# Designing a nanobody against a Fido domain protein

The target is a Fido domain-containing protein from Burkholderiales.

Target sequence: MNLFCVEPDALLLLHEESLGEQGANSGPCDDALLEAALSHPLHLAVARPVDIADVAAAYACGILRYRPFAVGNERVALLAMGLFLYLNDWRLEAPPQEAADVIWQTSAAILDEPGLANWVRSYL

Starting nanobody, numbered sequentially rather than by an antibody scheme: QVQLVESGGGLVQPGGSLRLSCAASGSTFHPLYMGWYRQAPGKQRELVAHISLRGSTTYADSVKGRFTISRDNAKNTVYLQMNSLKPEDTAVYYCNERSVRLEPENYYGFVARDSWGQGTQVTVSS

This is the structural model for those sequences.
């Protein structure tokens, strides 16, 4: 399966855009943690058979686990998941409020990675 | 509106070389990927190569070692150097740009733009 990957530069650009010119309280991104977060979906895809929803959820969960940004990790997690799907010709057709709720449930460990993947799959 | 203009196609003998270029204009979006796809008659469009903003490249197996993709971010231009051309490389080659920006009214959303050129014919025949 030839997949477009989400690269750190893409998330950095979107995160900077979300902060506008006022990134004063954002703090620096931890580059090592960002790379670790983005390696999770790559390792998953190599390690075992997965579908597109599994990889999309892994992107979000990598960011939520490693938390590379001072602020906005939940926003970046959802952006990474949606961006991965878009780059691979899928669309996440979920209501924005429901997507926000699901990412917060995942951040709080109420929903696990397979549960997030099932949610993604239900909206593809 | 983004406009992609391809150039460099043509007729070439087997073993020959061509260099395709594609300039993009008119976008305020973040151009995450630029690339080349091709479509032979009766077949689906397939990826040839793509290159990320940071320069990471991916090639179709059929062109590895023969084709080189490169990108000039200052000129918003992508290139495809095609060496050791074979008759199987005959196709219309399309430039592609995949770009995004944040969606103003959706905290978690982004707007995506998937732009295509009109295509340039590459013909490899003896």
């Amino acid at each position: 399966m030839n997949l477009f990957c989400v690269e750190p530069d893409a998330l950095l650009l979107l995160h900077e855009e979300s902060l506008g010119e006022q990134g004063a309280n954002s703090g620096p991104c931890d580059d090592a943690l960002l790379e670790a977060a983005l390696s999770h979906p790559l390792h998953l895809a190599v390690a075992r058979p997965v579908d597109i929803a599994d990889v999309a959820a892994a992107y979000a969960c990598g960011i939520l686990r490693y938390r590379p940004f001072a602020v906005g990790n939940e926003r970046v997690a959802l952006l990474a998941m949606g961006l991965f799907l878009y780059l691979n010709d899928w669309r996440l057709e979920a209501p924005p409020q429901e997507a926000a709720d699901v990412i917060w449930q995942t951040s709080a460990a109420i929903l696990d990675e397979p549960g997030l993947a099932n949610w993604v799959r239900s909206y593809l | 509106q983004v406009q992609l203009v391809e150039s460099g196609g043509g007729l070439v003998q087997p073993g020959g070389s061509l260099r395709l270029s594609c300039a993009a204009s008119g976008s305020t979006f973040h151009p995450l990927y630029m690339g080349w796809y091709r479509q032979a008659p009766g077949k689906q469009r397939e990826l040839v190569a793509h290159i990320s903003l940071r320069g990471s490249t991916t090639y179709a197996d059929s062109v590895k070692g023969r084709f080189t993709i490169s990108r000039d971010n200052a000129k918003n231009t992508v290139y495809l150097q095609m060496n050791s051309l074979k008759p199987e490389d005959t196709a219309v080659y399309y430039c592609n740009e995949r770009s995004v920006r944040l969606e103003p009214e959706n905290y978690y959303g982004f707007v995506a733009r998937d732009s295509w050129g009109q295509g340039t014919q590459v013909t490899v025949s003896s």

Every structure and every effect on binding described here comes from computation, not experiment.

## CDR2 and CDR3 along the target's helices

Round 1 tries S52V+R98H+L102G. In CDR2, Ser52 hydrogen-bonds to target Glu7. In CDR3, Arg98 bonds to the backbone of target Tyr86 and Leu87 and forms a salt bridge with Asp89, while Leu102 lies against target Glu17, Ser18 and Leu79. Predicted binding goes down relative to the parent sequence, meaning the best design so far. The binder shifts: Val52 meets target Phe4, His98 engages only Tyr86, and Gly102 keeps little contact. Binder Tyr33 also leaves target Phe4 and Cys5. Losing polar anchors and bulk together probably unsettles the fit.

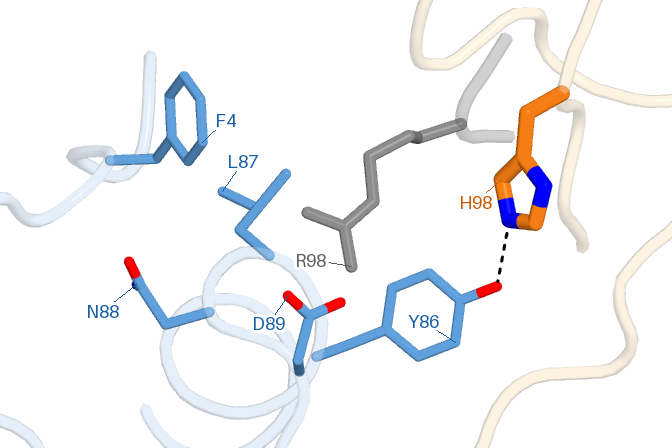
R98H beside target Tyr86, Leu87 and Asp89, with the old side chain gray, the new one orange and target residues blue. In every panel, a dashed line is a polar contact in that particular model; only those that persist from model to model count as bonds in the text.

Round 2 makes R98V+R101I+Y108L in CDR3. Arg98 holds its salt bridge, whereas Arg101 only grazes target Leu14 and Glu17, and Tyr108 grazes Leu78 and Leu79. The predicted consequence for complex formation is a large loss. No reliable binding arrangement emerges. Valine cannot supply arginine's reach or charge, making position 98 a plausible cause.

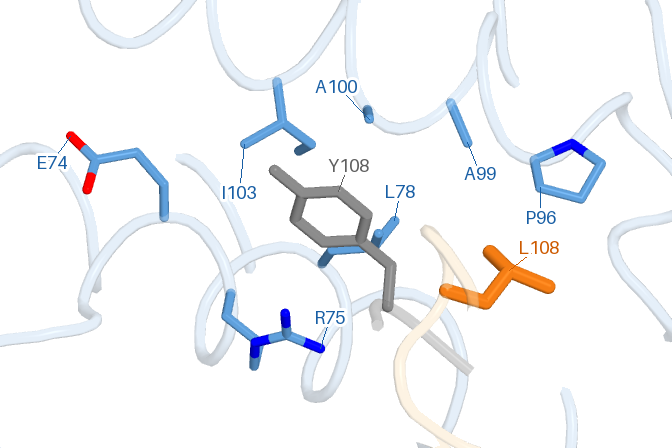
Y108L near target Arg75, Leu78, Pro96 and Ala100.

Round 3 brings H30N+Y108F+R113S. His30, in CDR1, rests on target Leu13 and hydrogen-bonds to Glu17. Tyr108 makes little contact, and the backbone of Arg113 bonds to target Tyr86. With these replacements, the binder is predicted to bind less tightly. Phe108 settles against target Arg75, Leu78 and Ala100, but Asn30 and Ser113 lose their predecessors' hydrogen bonds, which may outweigh the added packing.

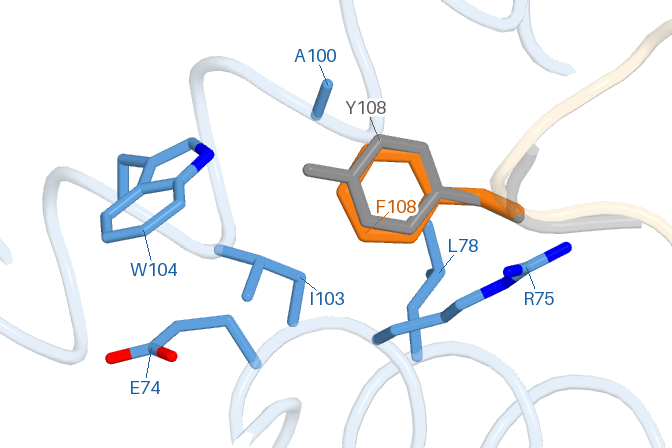
Y108F among target Arg75, Leu78 and Ala100.

Round 4 tests L53S+S56I+Y107P. In CDR2, Leu53 and Ser56 merely brush target Leu13 and Glu7, respectively, and Tyr107 in CDR3 has no consistent partner. Against the parent sequence, the set lowers predicted affinity. Ser53 and Ile56 remain peripheral, and the backbone of Pro107 bonds to target Arg75. These contacts do not explain the decline.

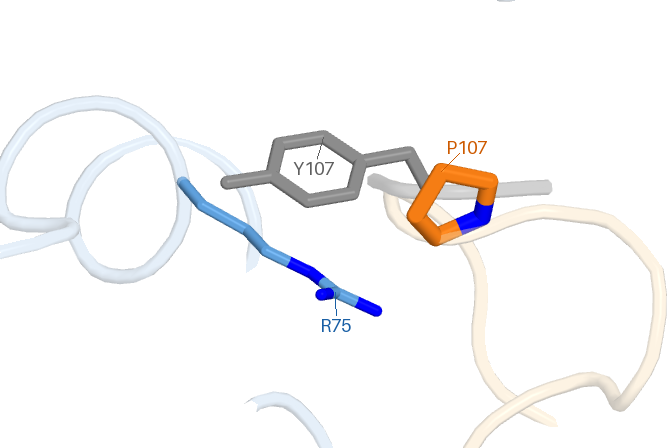
Y107P next to target Arg75.

## Binder position 33 and the CDR3 aromatics

Round 5 pairs Y33W+F110K. Tyr33, in CDR1, sits against target Phe4 and Leu87 and hydrogen-bonds to the Cys5 backbone. Phe110 covers a helical patch of target Leu79, Gly82, Leu83 and Tyr86. Predicted binding falls far below that of the parent sequence, and the binder cannot be placed with confidence. Burying a charged lysine on such a nonpolar patch is probably costly, though the larger ring at 33 may contribute.

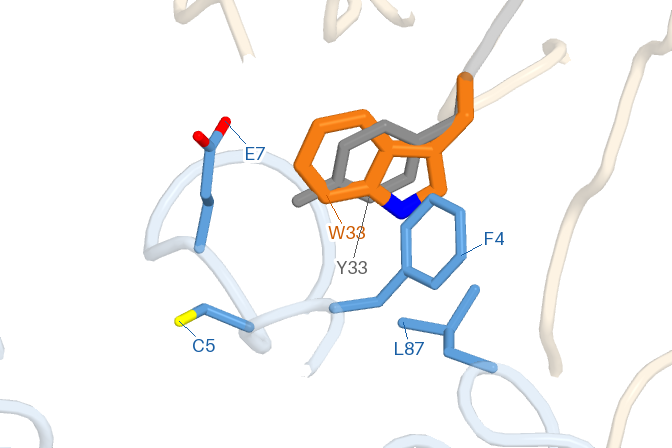
Y33W near target Phe4, Cys5 and Leu87, with the variant laid onto the parent's pose.

Round 6 combines Y33D+L53Y+Y108F, replacing the tyrosine against target Phe4 and Leu87 along with the lightly engaged Leu53 and Tyr108. For complex formation, the prediction is a large loss, with no dependable structure. Y108F still allows docking in round 3, so suspicion falls more on the others. Aspartate in particular would put a charge between hydrophobic target residues, near the acidic Glu7.

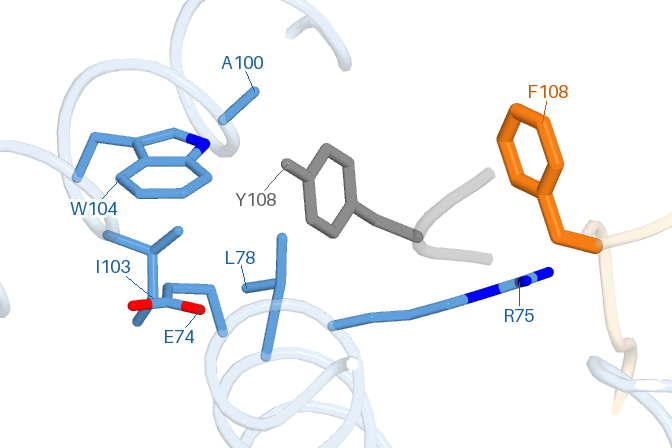
Y108F near target Arg75, Leu78 and Ala100, with the variant overlaid on the parent's pose.

Round 7 introduces S99T+G109V+F110H in CDR3. Ser99 and Gly109 just reach target Tyr86 and Leu79, respectively, while Phe110 fills the nonpolar patch. The binder is expected to bind far less tightly, and its placement is uncertain. Histidine keeps a ring but is more polar than phenylalanine, and valine may forbid a loop shape that glycine allows.

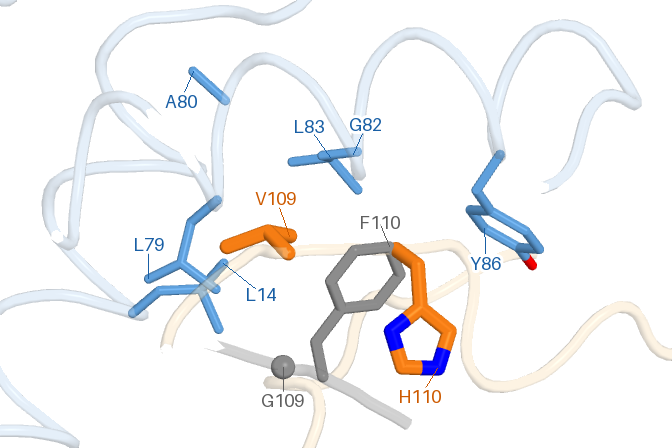
F110H and G109V by target Leu79, Gly82, Leu83 and Tyr86, with the variant laid onto the parent's pose.

Round 8 tries Y33H+A112S. Tyr33 bridges target Phe4 and Leu87, and Ala112 in CDR3 leans on target Tyr86. Taking the parent sequence as the baseline, the pair sharply lowers predicted affinity. No convincing complex forms. Both replacements make a hydrophobic contact more polar, and histidine is probably too short to reach the target's Cys5 backbone.

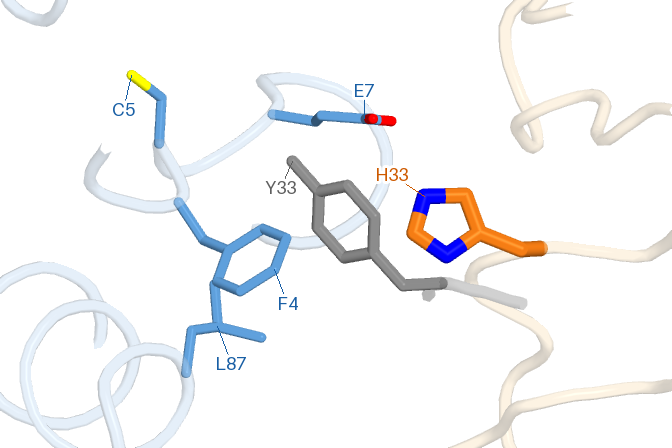
Y33H beside target Phe4, Cys5, Glu7 and Leu87.

Round 9 makes Y33H+G109H+D114W. Besides Tyr33 and the marginal Gly109, this replaces CDR3's Asp114, which sits near the like-charged target Asp89. Predicted binding is far down on the parent sequence, again without a trustworthy structure. Removing the charge repulsion ought to help, but any benefit may be overwhelmed by the loss of Tyr33 or by added bulk in CDR3.

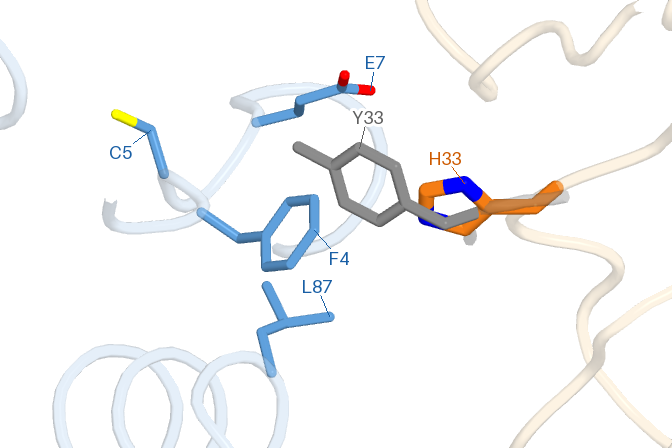
Y33H with target Phe4, Cys5 and Leu87 around it.

Round 10 tests Y33S+L102E+Y108R. Tyr33 contacts target Phe4, Cys5 and Leu87, Leu102 lies along Glu17, Ser18 and Leu79, and Tyr108 skims Leu78 and Leu79. The computed effect on complex formation is a large loss, leaving the binder's position unresolved. Serine would leave a gap at 33, and Glu102 would face the like charge of target Glu17.

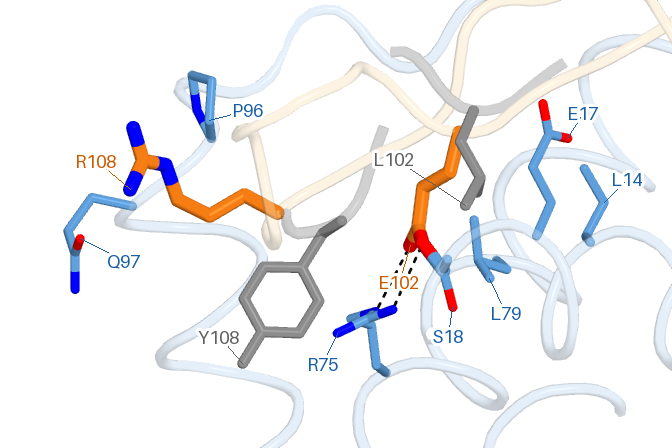
L102E and Y108R near target Glu17, Ser18, Arg75 and Leu79.

## CDR2 and the target's N-terminal segment

Round 11 brings H50W+S56K+D114L. His50, in CDR2, touches target Phe4, Ser56 is at the fringe of Glu7, and Asp114 sits near target Asp89. With this set, the binder is predicted to bind more tightly, and it becomes the parent sequence. Trp50 spans target Asn2 and Phe4, while Lys56 and Leu114 make little contact. Binder Arg98 gains Phe4 but loses its bond to the Tyr86 backbone. A broader ring and relief from charge repulsion are both plausible reasons, and this round cannot separate them.

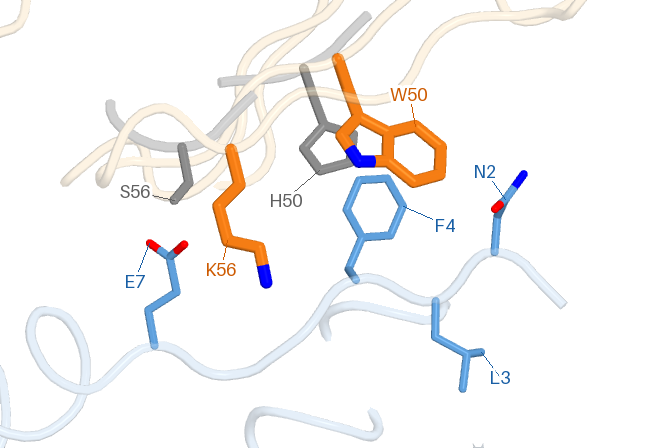
H50W and S56K beside target Asn2, Phe4 and Glu7.

Round 12 pairs Y33F+Y107R. Tyr33 retains its bond to target Cys5. In the new parent, Tyr107 nestles among target Leu78, Pro96, Ala99 and Ala100 and bonds to the Ala100 backbone. Compared with that parent, the pair lowers predicted affinity. Phe33 still meets target Phe4 and Leu87 but has no hydroxyl for Cys5. Arg107 leaves the nonpolar patch, making only a backbone bond to target Arg75. Either loss could matter.

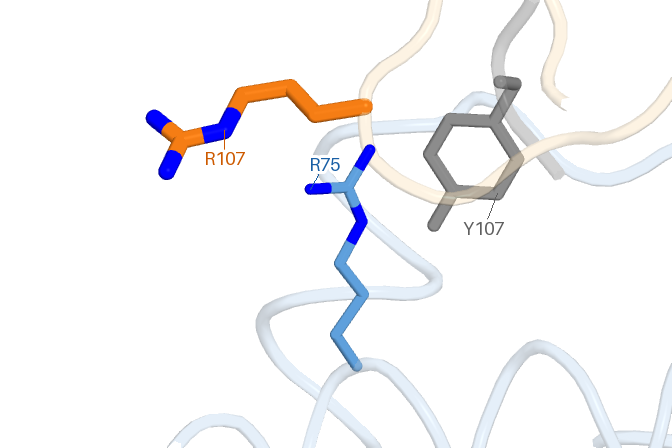
Y107R near target Arg75, with the parent laid onto the new pose.

Round 13 tries W50Y+L114Y. Trp50 covers target Asn2 and Phe4, and Leu114 scarcely reaches Asp89. Predicted binding goes down from the parent sequence. Tyr50 keeps target Phe4 but loses Asn2, and Tyr114 adds no firm contact. Reduced coverage of the target's N-terminus may be responsible.

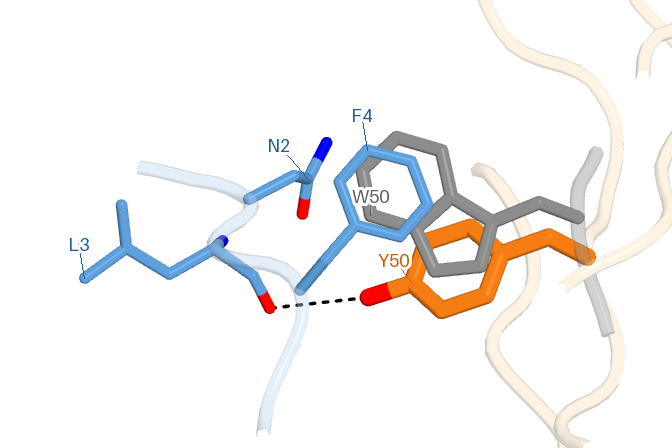
W50Y beside target Asn2, Leu3 and Phe4.

Round 14 makes Y33W+R54S. Tyr33 contacts target Phe4, Cys5 and Leu87. Arg54, in CDR2, stretches along target Glu7, Pro8 and Asp9, with salt bridges to Asp9 and Glu35. The predicted result for complex formation is a loss. Trp33 touches only target Phe4, and Ser54 hydrogen-bonds to Glu7 but cannot replace the salt bridges. Both changes probably cost something. Since this variant still docks, Y33W alone is unlikely to explain round 5.

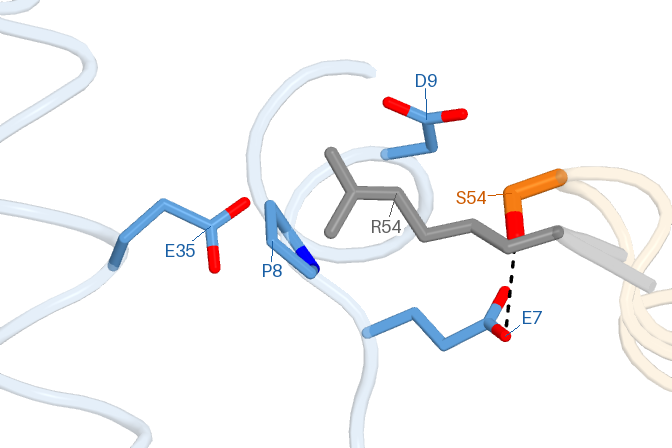
R54S among target Glu7, Pro8, Asp9 and Glu35.

## The middle of CDR3 and its supporting contacts

Round 15 tests R101S+Y107A. Arg101 only brushes target Leu14, while Tyr107 occupies the patch around target Leu78 and Pro96. With this pair, the binder is expected to bind less tightly. Ser101 gains a hydrogen bond to target Glu17, and the Ala107 backbone bonds to Arg75. These apparently do not make up for the missing ring.

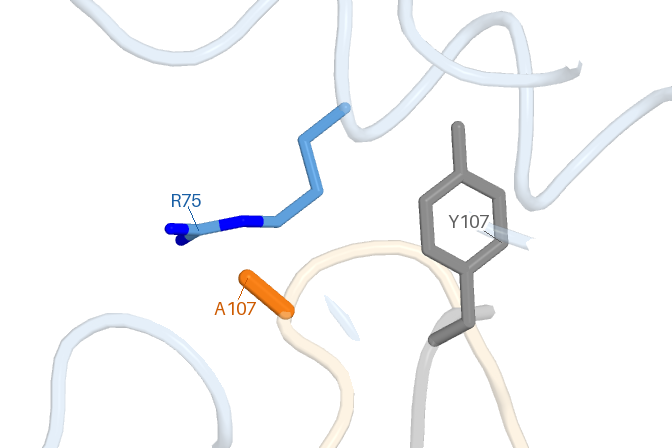
Y107A near target Arg75, with the parent overlaid on the new pose.

Round 16 combines R98M+Y107L. Arg98 touches target Phe4, bonds to the Leu87 backbone and pairs with Asp89, and Tyr107 lies against target Leu78, Pro96, Ala99 and Ala100. Relative to the parent sequence, the replacements greatly lower predicted affinity. No reliable arrangement is found. Both new side chains are hydrophobic, but neither can reproduce the polar bonds of the one it replaces.

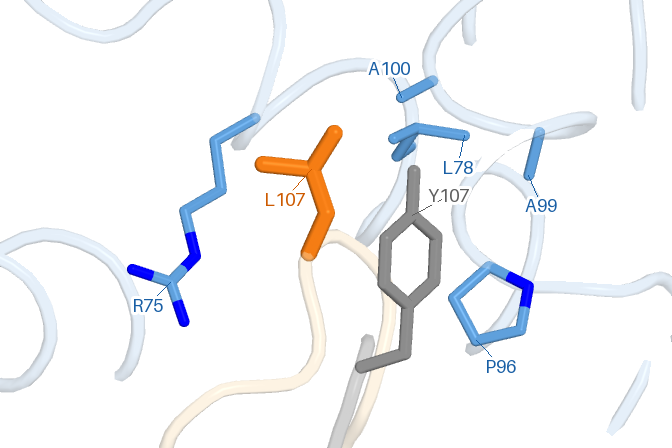
Y107L by target Leu78, Pro96, Ala99 and Ala100.

Round 17 introduces S52R+Y107S. Ser52 hydrogen-bonds to target Glu7, and Tyr107 fills its nonpolar patch. Predicted binding drops far below the parent sequence, with no credible placement. Although arginine complements glutamate in charge, it may be too large here. Shrinking position 107 still allows docking in round 15, which makes S52R a suspect without proving it.

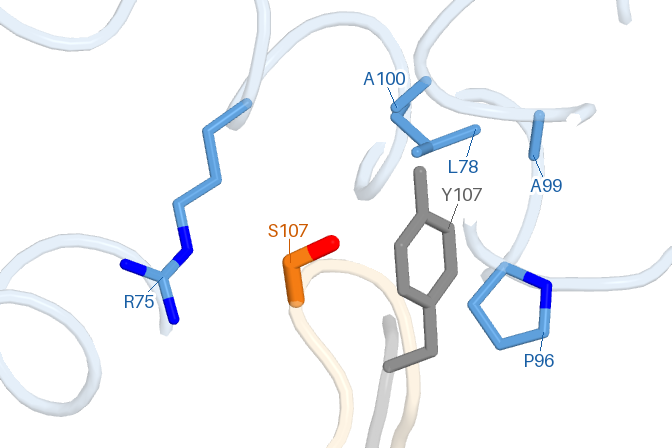
Y107S by target Arg75, Leu78, Pro96 and Ala100.

Round 18 tries W50F+L102Y. Trp50 lies over target Asn2 and Phe4, and Leu102 rests against Glu17 and Ser18. The predicted consequence for complex formation is a gain, and both replacements are kept. Phe50 preserves both target partners, and binder Thr58 now meets Asn2 too. Tyr102 keeps leucine's contacts and adds a backbone bond to target Glu17. A compact ring at 50 and a partly polar one at 102 may each fit better, but neither is tested alone.

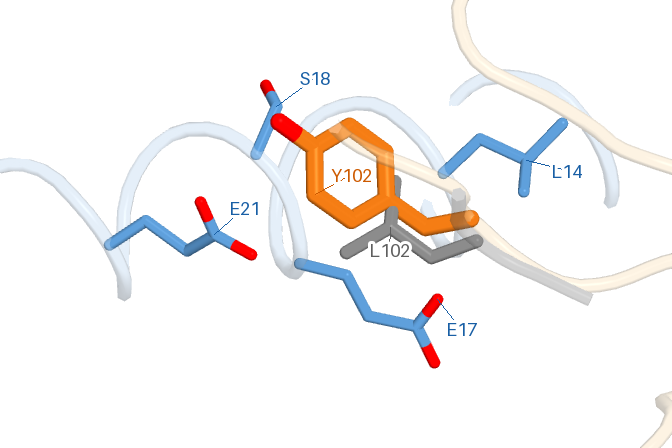
L102Y alongside target Leu14, Glu17, Ser18 and Glu21.

## The whole interface

The round 18 design is the best overall, carrying H50F+S56K+L102Y+D114L relative to the start. Its predicted binding is far better than the starting nanobody's, although the modelled interface is only moderately confident.

Final sequence: QVQLVESGGGLVQPGGSLRLSCAASGSTFHPLYMGWYRQAPGKQRELVAFISLRGKTTYADSVKGRFTISRDNAKNTVYLQMNSLKPEDTAVYYCNERSVRYEPENYYGFVARLSWGQGTQVTVSS

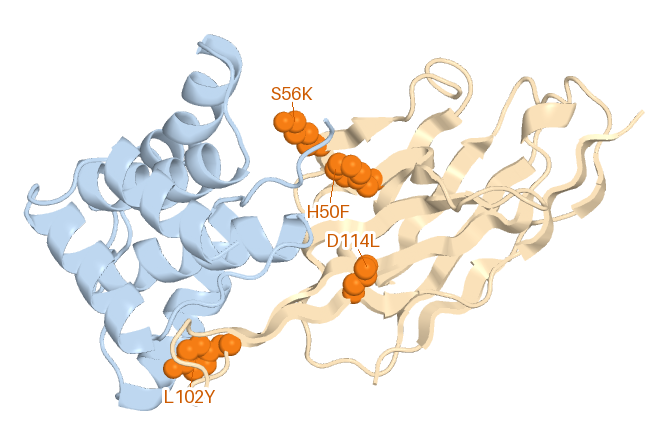
The final complex, with the target pale blue, the binder pale orange and side chains that differ from the start as orange spheres.

Because replacements always come in groups, preferences at single positions are inferences. The predictions favor aromatic side chains over the target's nonpolar patches: binder Tyr33 against Phe4 and Leu87, with its hydroxyl available to Cys5; phenylalanine or tryptophan at 50 over Asn2 and Phe4; Tyr107 by Leu78 and Pro96; and Phe110 against Gly82, Leu83 and Tyr86. Binder Leu32 and Ala112 add smaller hydrophobic contacts.

Around these patches, the predictions favor partners for the target's acidic residues: binder Arg54 for Asp9 and Glu35, Arg98 for Asp89, a small Ser52 for Glu7, and His30 and Tyr102 at Glu17. They argue against replacing Tyr33, removing either anchoring arginine, putting polar side chains at 110, or placing negative charge at 102 or 114, next to the target's own acids.